Side-chain edits in a minibinder against a fungal protein

The target is a fungal-type protein kinase domain-containing protein from Agaricales.

Target sequence: MLFTFRRREVPWEVVDSKSVHPVPMYYEDEDIDIVTVAEADTCGTYVFDVKNWKRGNELRNAVLFAQKQLLKNVSNNGYNVLLLESWQLTVLRRGKHHRVEVRYNGRPARAVGKQPSRRPPPFIGVLGGDPQTA

Starting binder sequence: NEDEELITAAQGGPDGDEPYYVEIELPPSEPFSSPDYYAIVRFEFPPLTSEQLRELAAELEAAEAEGLQAIIQAADDFQRRL

This is the structural model for those sequences.
Amino acid sequence: MLFTFRRREVPWEVVDSKSVHPVPMYYEDEDIDIVTVAEADTCGTYVFDVKNWKRGNELRNAVLFAQKQLLKNVSNNGYNVLLLESWQLTVLRRGKHHRVEVRYNGRPARAVGKQPSRRPPPFIGVLGGDPQTA
Amino acid sequence: NEDEELITAAQGGPDGDEPYYVEIELPPSEPFSSPDYYAIVRFEFPPLTSEQLRELAAELEAAEAEGLQAIIQAADDFQRRL
């Protein structure tokens, strides 16, 4: 079985947080025709337990997962892009275990004509580097 | 031997209204394939009735036959429907 059910755990200590305001994901010089825009923004919240945090990629990978998963969610309703993407990230710690919580937001839309290329989450570079301080 | 509490959906809920979590192990991705790294994605649910919990478990078990992404999608979809 690839999943388990669990109850609420002992509280974690928040050790960092970052937020990125909404960013336009597609520029006017891209050959993308938006034919439908959803009536509301959508969001997804994704929580990751990370053991043996040794590289700085864990935060970046969590946000990348959230973007990909939210795009998959909206594809079920005929959308294929997110406009004005934003995200919030919280890092928690309990002993040597780390938890990353990501809330990812965007406005679902359907683009036609040229296939939209996948864009990295806005400002993903602020999550680069090792867990150690620079 | 963690402080985990596992509940089968078929048994119904415990006393009190405690939230539930569904945990799914993620395979290493190409950018971070490392023996020292793993991630578990968690979906939190508000307290569910026994019927809701059975429904969730059935949907996850059905999705398991389709693969990991289907399990993730089923958990995410169920959470969004609440």
């Amino acid at each position: 079985m690839l999943f388990t059910f669990r109850r609420r755990e002992v509280p974690w200590e928040v050790v960092d947080s970052k937020s990125v305001h909404p960013v336009p994901m597609y520029y006017e010089d891209e050959d993308i025709d938006i034919v439908t825009v959803a009536e509301a923004d959508t969001c997804g919240t994704y929580v990751f337990d990370v053991k043996n945090w040794k590289r700085g990629n864990e935060l970046r990978n969590a946000v990348l997962f959230a973007q990909k998963q939210l795009l998959k969610n909206v594809s079920n309703n005929g959308y294929n892009v997110l406009l004005l993407e934003s995200w919030q990230l919280t890092v928690l710690r309990r002993g040597k275990h780390h938890r990353v919580e990501v809330r990812y937001n965007g406005r679902p839309a359907r683009a036609v004509g040229k296939q939209p290329s996948r864009r990295p989450p806005p400002f993903i570079g602020v999550l680069g580097g090792d867990p150690q301080t620079a | 031997n963690e402080d985990e509490e596992l509940i089968t959906a078929a048994q119904g809920g415990p006393d009190g209204d405690e939230p539930y979590y569904v945990e799914i192990e993620l395979p290493p991705s190409e950018p971070f394939s490392s023996p020292d790294y793993y991630a578990i994605v968690r979906f939190e649910f508000p307290p569910l009735t026994s019927e809701q919990l059975r429904e969730l478990a059935a949907e996850l078990e059905a999705a398991e036959a389709e693969g990991l992404q289907a399990i993730i999608q089923a958990a995410d979809d169920f959470q969004r429907r609440l």

All structures and outcomes here are computed predictions, not experimental measurements.

Problem, round 1. In the binder's first helix, Glu5 forms a backbone hydrogen bond with target Arg7. What does leucine in place of Glu5 do?

Solution. The variant ranks about the same, so the starting design remains the incumbent. The pose shifts, Leu5 finds no lasting partner, and binder Val22 and Glu23 lose some target contacts. These losses do not explain the unchanged rank.

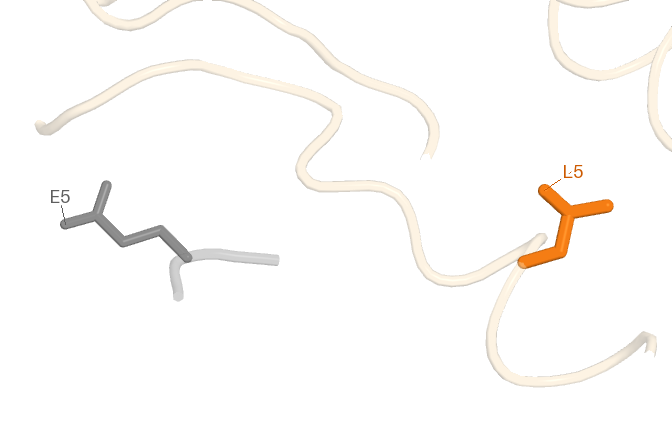
Leucine (new, orange) in place of Glu5 (old, gray), with the old binder laid onto the new pose and no target residue (blue in other close-ups) near enough to draw. Dashes in these pictures mark polar contacts in a single prediction; the description keeps to bonds found in a majority of the models.

Problem, round 2. Binder Tyr21, in the first strand, pairs its backbone with target Arg6 and rests against Arg6 and Arg7. Binder Leu26, in a loop, touches target Phe48 and Phe65. How does the design fare with isoleucine in place of Tyr21 and alanine in place of Leu26?

Solution. It is expected to be a weaker binder and is set aside. No reliable pose emerges. Both side chains shrink, so lost packing is a plausible cause, though neither edit can be singled out.

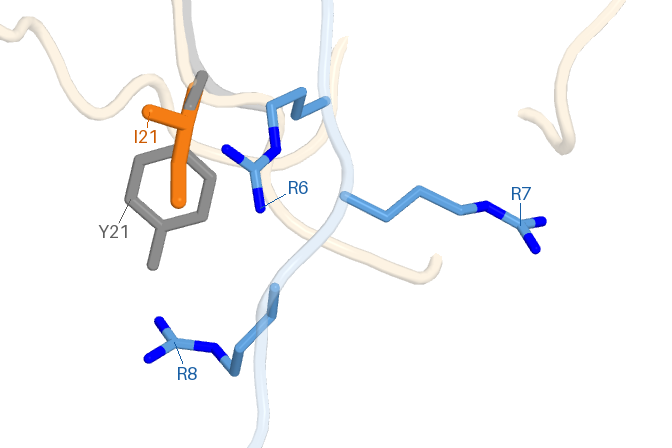
Isoleucine in place of Tyr21, laid onto the earlier pose beside target Arg6, Arg7 and Arg8.

Problem, round 3. In the binder's second strand, Tyr38 touches target Lys51 and Phe43 touches target Tyr46. What follows from methionine in place of Tyr38 and tyrosine in place of Phe43?

Solution. Predicted binding is about unchanged, and the incumbent stays. In a shifted pose, Met38 lies against target Asp49 and bonds to its backbone, while Tyr43 only grazes target Asn73. Binder Phe32 gains packing, but binder Asp36 loses its salt bridge to target Lys54, so gains and losses may cancel.

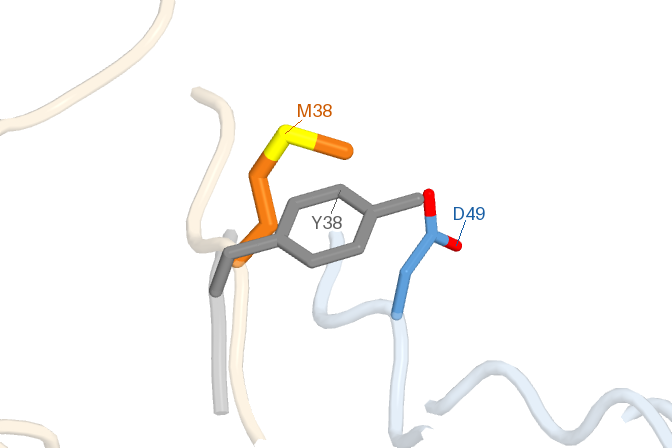
Methionine in place of Tyr38 near target Asp49, with the old binder laid onto the new pose.

Problem, round 4. Binder Asp15, in a loop, just reaches target Arg7, and binder Ile72, in the third helix, sits against target Phe65. What is the effect of glutamate in place of Asp15 and phenylalanine in place of Ile72?

Solution. The pair is predicted to diminish binding and is dropped. The pose is too uncertain to read. An aromatic ring may crowd target Phe65, but the loop edit could also contribute.

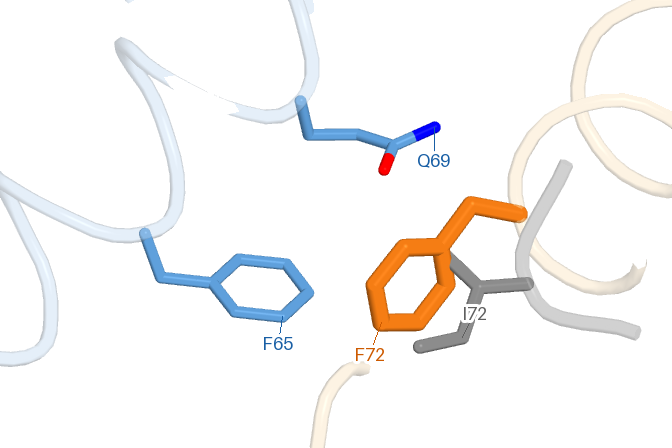
Phenylalanine in place of Ile72, laid onto the earlier pose beside target Phe65 and Gln69.

Problem, round 5. Binder Glu23, in the first strand, pairs its backbone with target Thr4 and forms a salt bridge with target Arg6. It also lies near the target's negatively charged Glu9 and Asp49. What happens with aspartate in place of Glu23?

Solution. The edit is predicted to boost binding, and this design becomes the incumbent. Asp23 keeps the backbone bond and the salt bridge, and in this model it clears the target's acids. The pose shifts, bringing binder Phe32 onto target Ala62 and Phe65. The shorter side chain may ease repulsion while preserving the attraction, though the new packing could matter too.

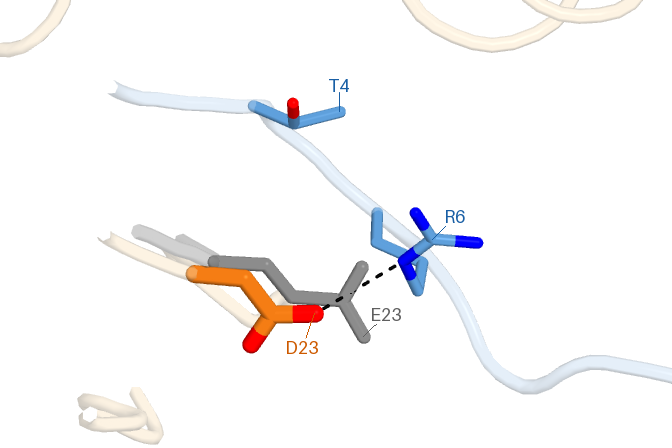
Aspartate in place of Glu23 near target Thr4 and Arg6, with the old binder laid onto the new pose.

Problem, round 6. Binder Val22, in the first strand, touches target Phe5, and binder Leu60, in the second helix, touches target Phe3 and Phe5. How do arginine in place of Val22 and tyrosine in place of Leu60 compare?

Solution. The variant ranks far worse and is discarded. It has no dependable pose. A charge and a bulkier ring probably fit poorly against these nonpolar phenylalanines, but their separate effects are unknown.

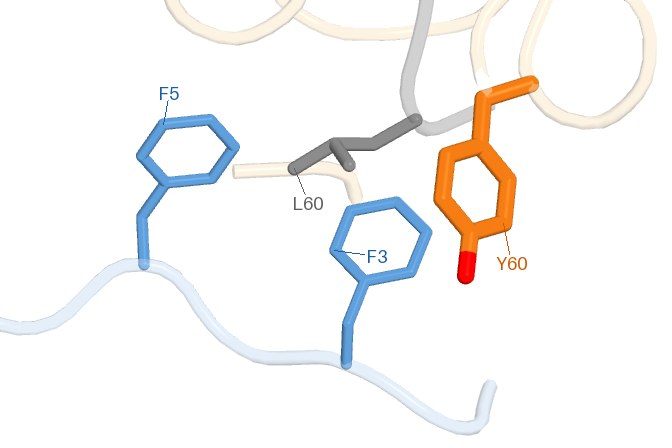
Tyrosine in place of Leu60, laid onto the earlier pose beside target Phe3 and Phe5.

Problem, round 7. The binder's loop residue Leu26 now rests on target Phe65 and Gln69. What does tyrosine in place of Leu26 do?

Solution. A weaker binder is expected, so leucine stays. Tyr26 keeps those partners and adds a hydrogen bond to target Gln69, while binder Phe32 loses contact with target Ala62. The rigid ring may disturb nearby packing, and a hydrogen bond that competes with water may offer little in return.

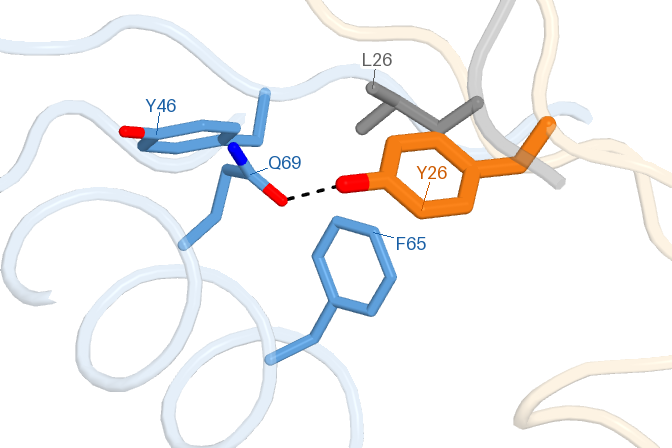
Tyrosine in place of Leu26, with target Tyr46, Phe65 and Gln69.

Problem, round 8. In the binder's third helix, Gln69 touches target Lys72, and Ile71 touches target Leu2 and Phe3. What comes of glutamate in place of Gln69 and alanine in place of Ile71?

Solution. This design ranks worse, and neither edit is kept. Glu69 forms a salt bridge with target Lys72 and touches target Asn76, but Ala71 makes no persistent contact. The lost nonpolar packing may outweigh the new charge pair, although the edits are not tested apart.

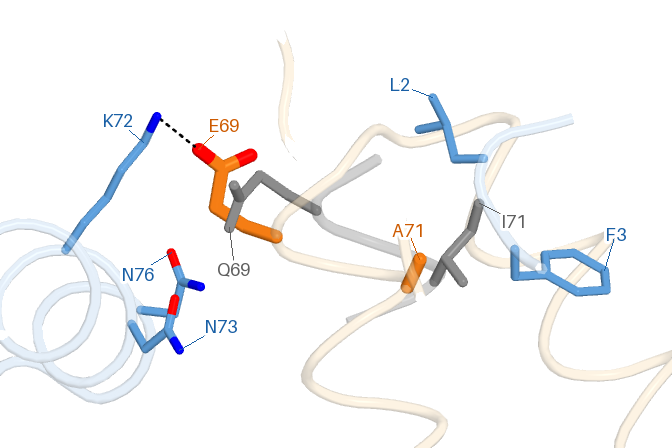
Glutamate in place of Gln69 and alanine in place of Ile71, with target Leu2, Phe3, Lys72, Asn73 and Asn76.

Problem, round 9. Binder Tyr20, in the first strand, brushes target Arg6. Binder Asp36, in a loop, bonds to the backbone of target Lys51 and both touches and hydrogen-bonds to target Asn52. What about leucine in place of Tyr20 and glutamine in place of Asp36?

Solution. The result is expected to be a stronger binder and takes over as incumbent. Leu20 settles against target Phe5, as does binder Ala10, while Gln36 keeps only the backbone bond. Fuller burial of the target's ring is a likely reason, but either edit could be responsible.

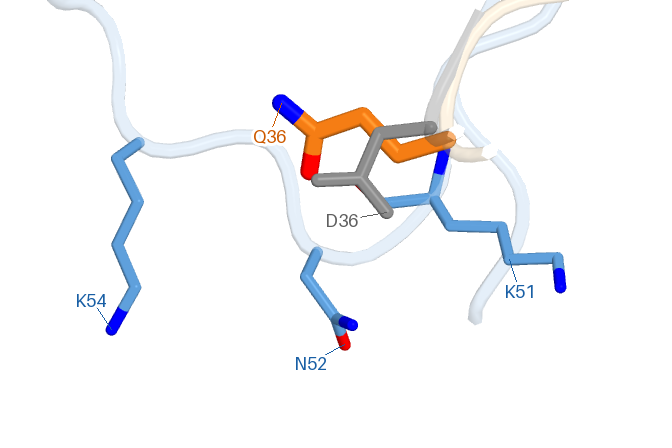
Glutamine in place of Asp36, with target Lys51, Asn52 and Lys54.

Problem, round 10. Binder Ile71 still meets target Leu2 and Phe3 from the third helix. How does methionine in place of Ile71 fare?

Solution. It ranks about level with the incumbent, which stays. Met71 holds target Leu2 but leaves Phe3, and binder Leu53 gains contact with target Phe5. A sizeable nonpolar side chain that reaches the target's Leu2 may be enough here.

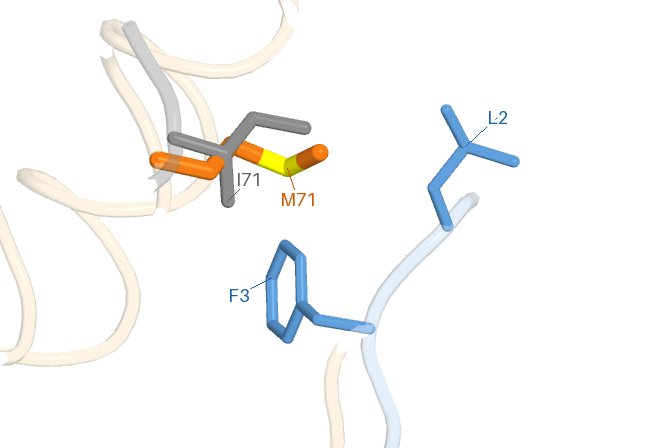
Methionine in place of Ile71, with target Leu2 and Phe3.

Problem, round 11. Binder Gln11, in the first helix, grazes target Arg7, and binder Tyr38 now pairs its backbone with target Asp49. What happens with isoleucine in place of Gln11 and methionine in place of Tyr38?

Solution. Little change in binding is predicted, and neither edit carries forward. Ile11 has no stable contact, and Met38 keeps the backbone bond. Since that bond uses no side-chain atoms, the swap probably costs little.

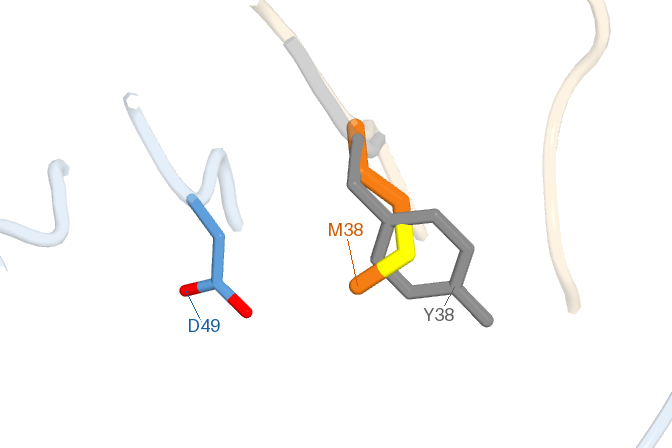
Methionine in place of Tyr38, with target Asp49.

Problem, round 12. Binder Tyr37, in the second strand, lies against target Val50 and Glu58, while binder Gln11 hardly reaches target Arg7. What is the effect of glutamate in place of Gln11 and isoleucine in place of Tyr37?

Solution. The rank is much the same, leaving the incumbent in place. Glu11 has no steady partner, and Ile37 touches target Phe48 and Val50. Isoleucine suits strands and may replace enough of the ring's packing. The binder's first helix also trades contacts with target Phe5 for ones with target Arg6 and Arg7.

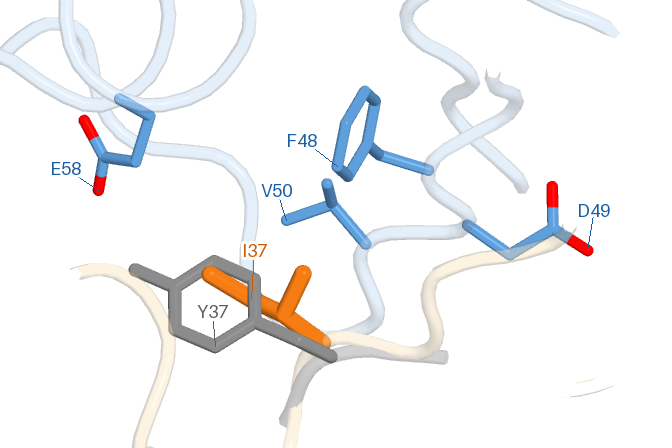
Isoleucine in place of Tyr37, with target Phe48, Asp49, Val50 and Glu58.

Problem, round 13. Binder Ala10, in the first helix, touches target Phe5, and its backbone hydrogen-bonds to target Arg7. What does aspartate in place of Ala10 do?

Solution. Predicted binding holds about steady, and alanine is retained. Asp10 loses those contacts, while binder Leu53 comes against target Phe5. This suggests that Ala10's contacts are dispensable or readily replaced.

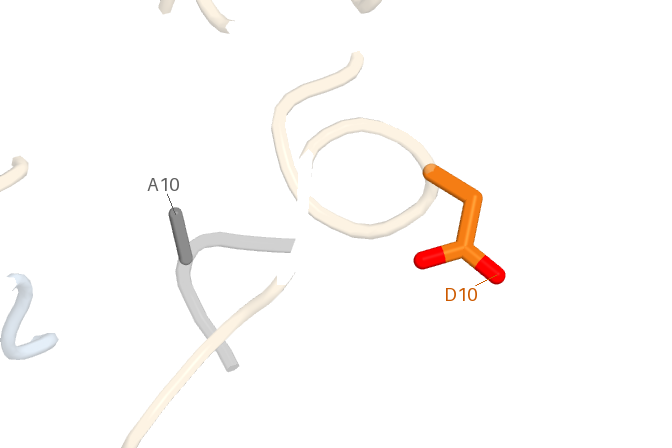
Aspartate in place of Ala10, with the old binder laid onto the new pose and no target residue near enough to draw.

Problem, round 14. In the binder's second strand, Tyr38 bonds to the backbone of target Asp49, and Ala39 touches target Phe48. How does the design fare with arginine in place of Tyr38 and valine in place of Ala39?

Solution. The pair is predicted to boost binding greatly, giving a new incumbent. Arg38 keeps the backbone bond and adds a salt bridge to target Asp49, despite lying near target Arg6 and Arg99. Val39 reaches both target Phe48 and Phe65. Neighboring strand residues point opposite ways, so the edits plausibly improve charge pairing on one face and nonpolar packing on the other. Neither can be credited alone.

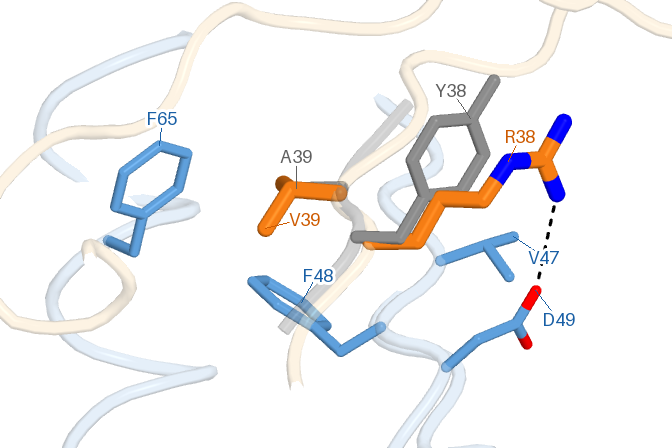
Arginine in place of Tyr38 and valine in place of Ala39, with target Val47, Phe48, Asp49 and Phe65.

Problem, round 15. Binder Ala9, in the first helix, skims target Arg7, and the binder's loop residue Gln36 bonds to the backbones of target Lys51 and Asn52. What follows from valine in place of Ala9 and aspartate in place of Gln36?

Solution. Together they are predicted to diminish binding, so both are dropped. Val9 touches target Phe3, and Asp36 contacts target Lys51 and Asn52. However, binder Leu20 leaves target Phe5, and binder Tyr21 loses its packing and backbone bond with target Arg6. Loosening of the first strand may explain the result, whichever edit causes it.

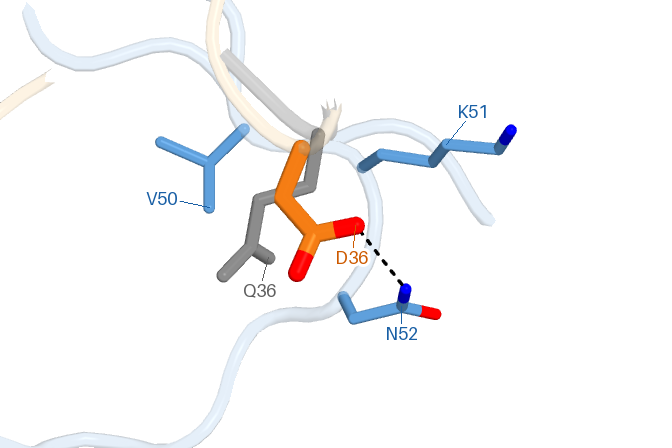
Aspartate in place of Gln36, with target Val50, Lys51 and Asn52.

Problem, round 16. In the incumbent, binder Leu26 meets target Phe65 from its loop. What about methionine in place of Leu26?

Solution. A comparable binder is expected, and the incumbent stands. Met26 keeps the contact with target Phe65. Its flexible, nonpolar chain probably fits this space more easily than tyrosine's ring.

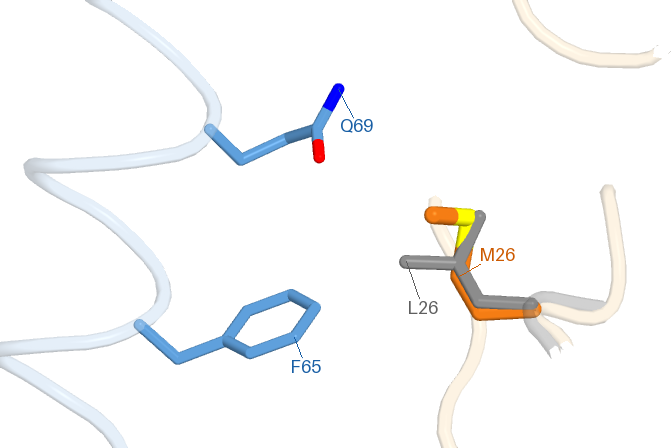
Methionine in place of Leu26, with target Phe65 and Gln69.

Problem, round 17. Binder Glu25, in the first strand, makes only glancing contact with target Leu2. What does tyrosine in place of Glu25 do?

Solution. The variant ranks about the same and is not adopted. Tyr25 pairs its backbone with target Leu2, lies against target Phe3 and Thr4, and hydrogen-bonds to target Thr4 and Arg6. The contacts do not explain why this brings no gain.

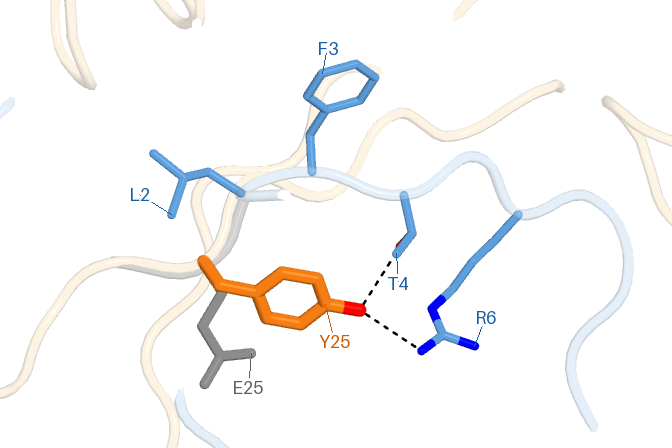
Tyrosine in place of Glu25, with target Leu2, Phe3, Thr4 and Arg6.

The best design overall is the incumbent from round 14, which ranks far better than the start. It carries leucine in place of Tyr20, aspartate in place of Glu23, glutamine in place of Asp36, arginine in place of Tyr38 and valine in place of Ala39.

Final binder sequence: NEDEELITAAQGGPDGDEPLYVDIELPPSEPFSSPQYRVIVRFEFPPLTSEQLRELAAELEAAEAEGLQAIIQAADDFQRRL

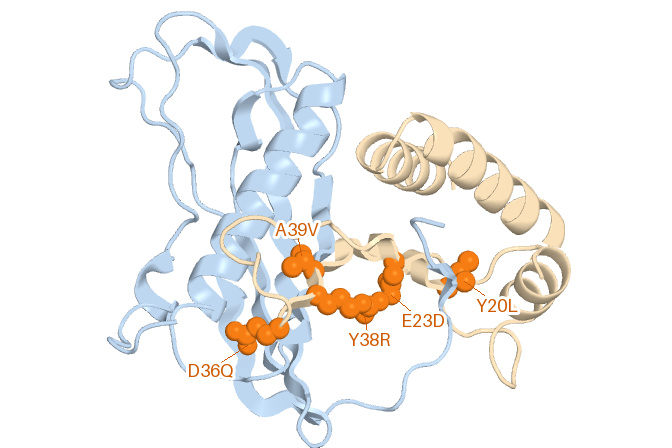
The whole final complex, with the target pale blue, the binder pale orange and the side chains that differ from the start as orange spheres.

The predictions favor a binder whose strands pair with the target's backbone and whose nonpolar side chains cover the adjoining aromatic patches. Binder positions 21 and 23 pair with target Arg6 and Thr4, while positions 36, 38, 40 and 42 run along the target from Lys51 to Thr45. Around target Leu2, Phe3 and Phe5, the favored binder residues are aliphatic: Leu20, Val22, Leu60, and isoleucine or methionine at 71. Around target Phe48 and Phe65, they are Phe32, Val39, and leucine or methionine at 26. The favored polar set is a short acid at 23 for target Arg6, arginine at 38 for target Asp49, and glutamine at 36. Of the retained edits, only Asp23 is tested alone.

The predictions disfavor tyrosine at binder position 26. Less certainly, because the evidence comes from paired edits, they argue against trimming 21, 26 or 71, and against adding charge or bulk at 22, 60 or 72. Edits at 5, 10 and 11 in the first helix appear to matter little, and extra contacts alone do not ensure stronger predicted binding.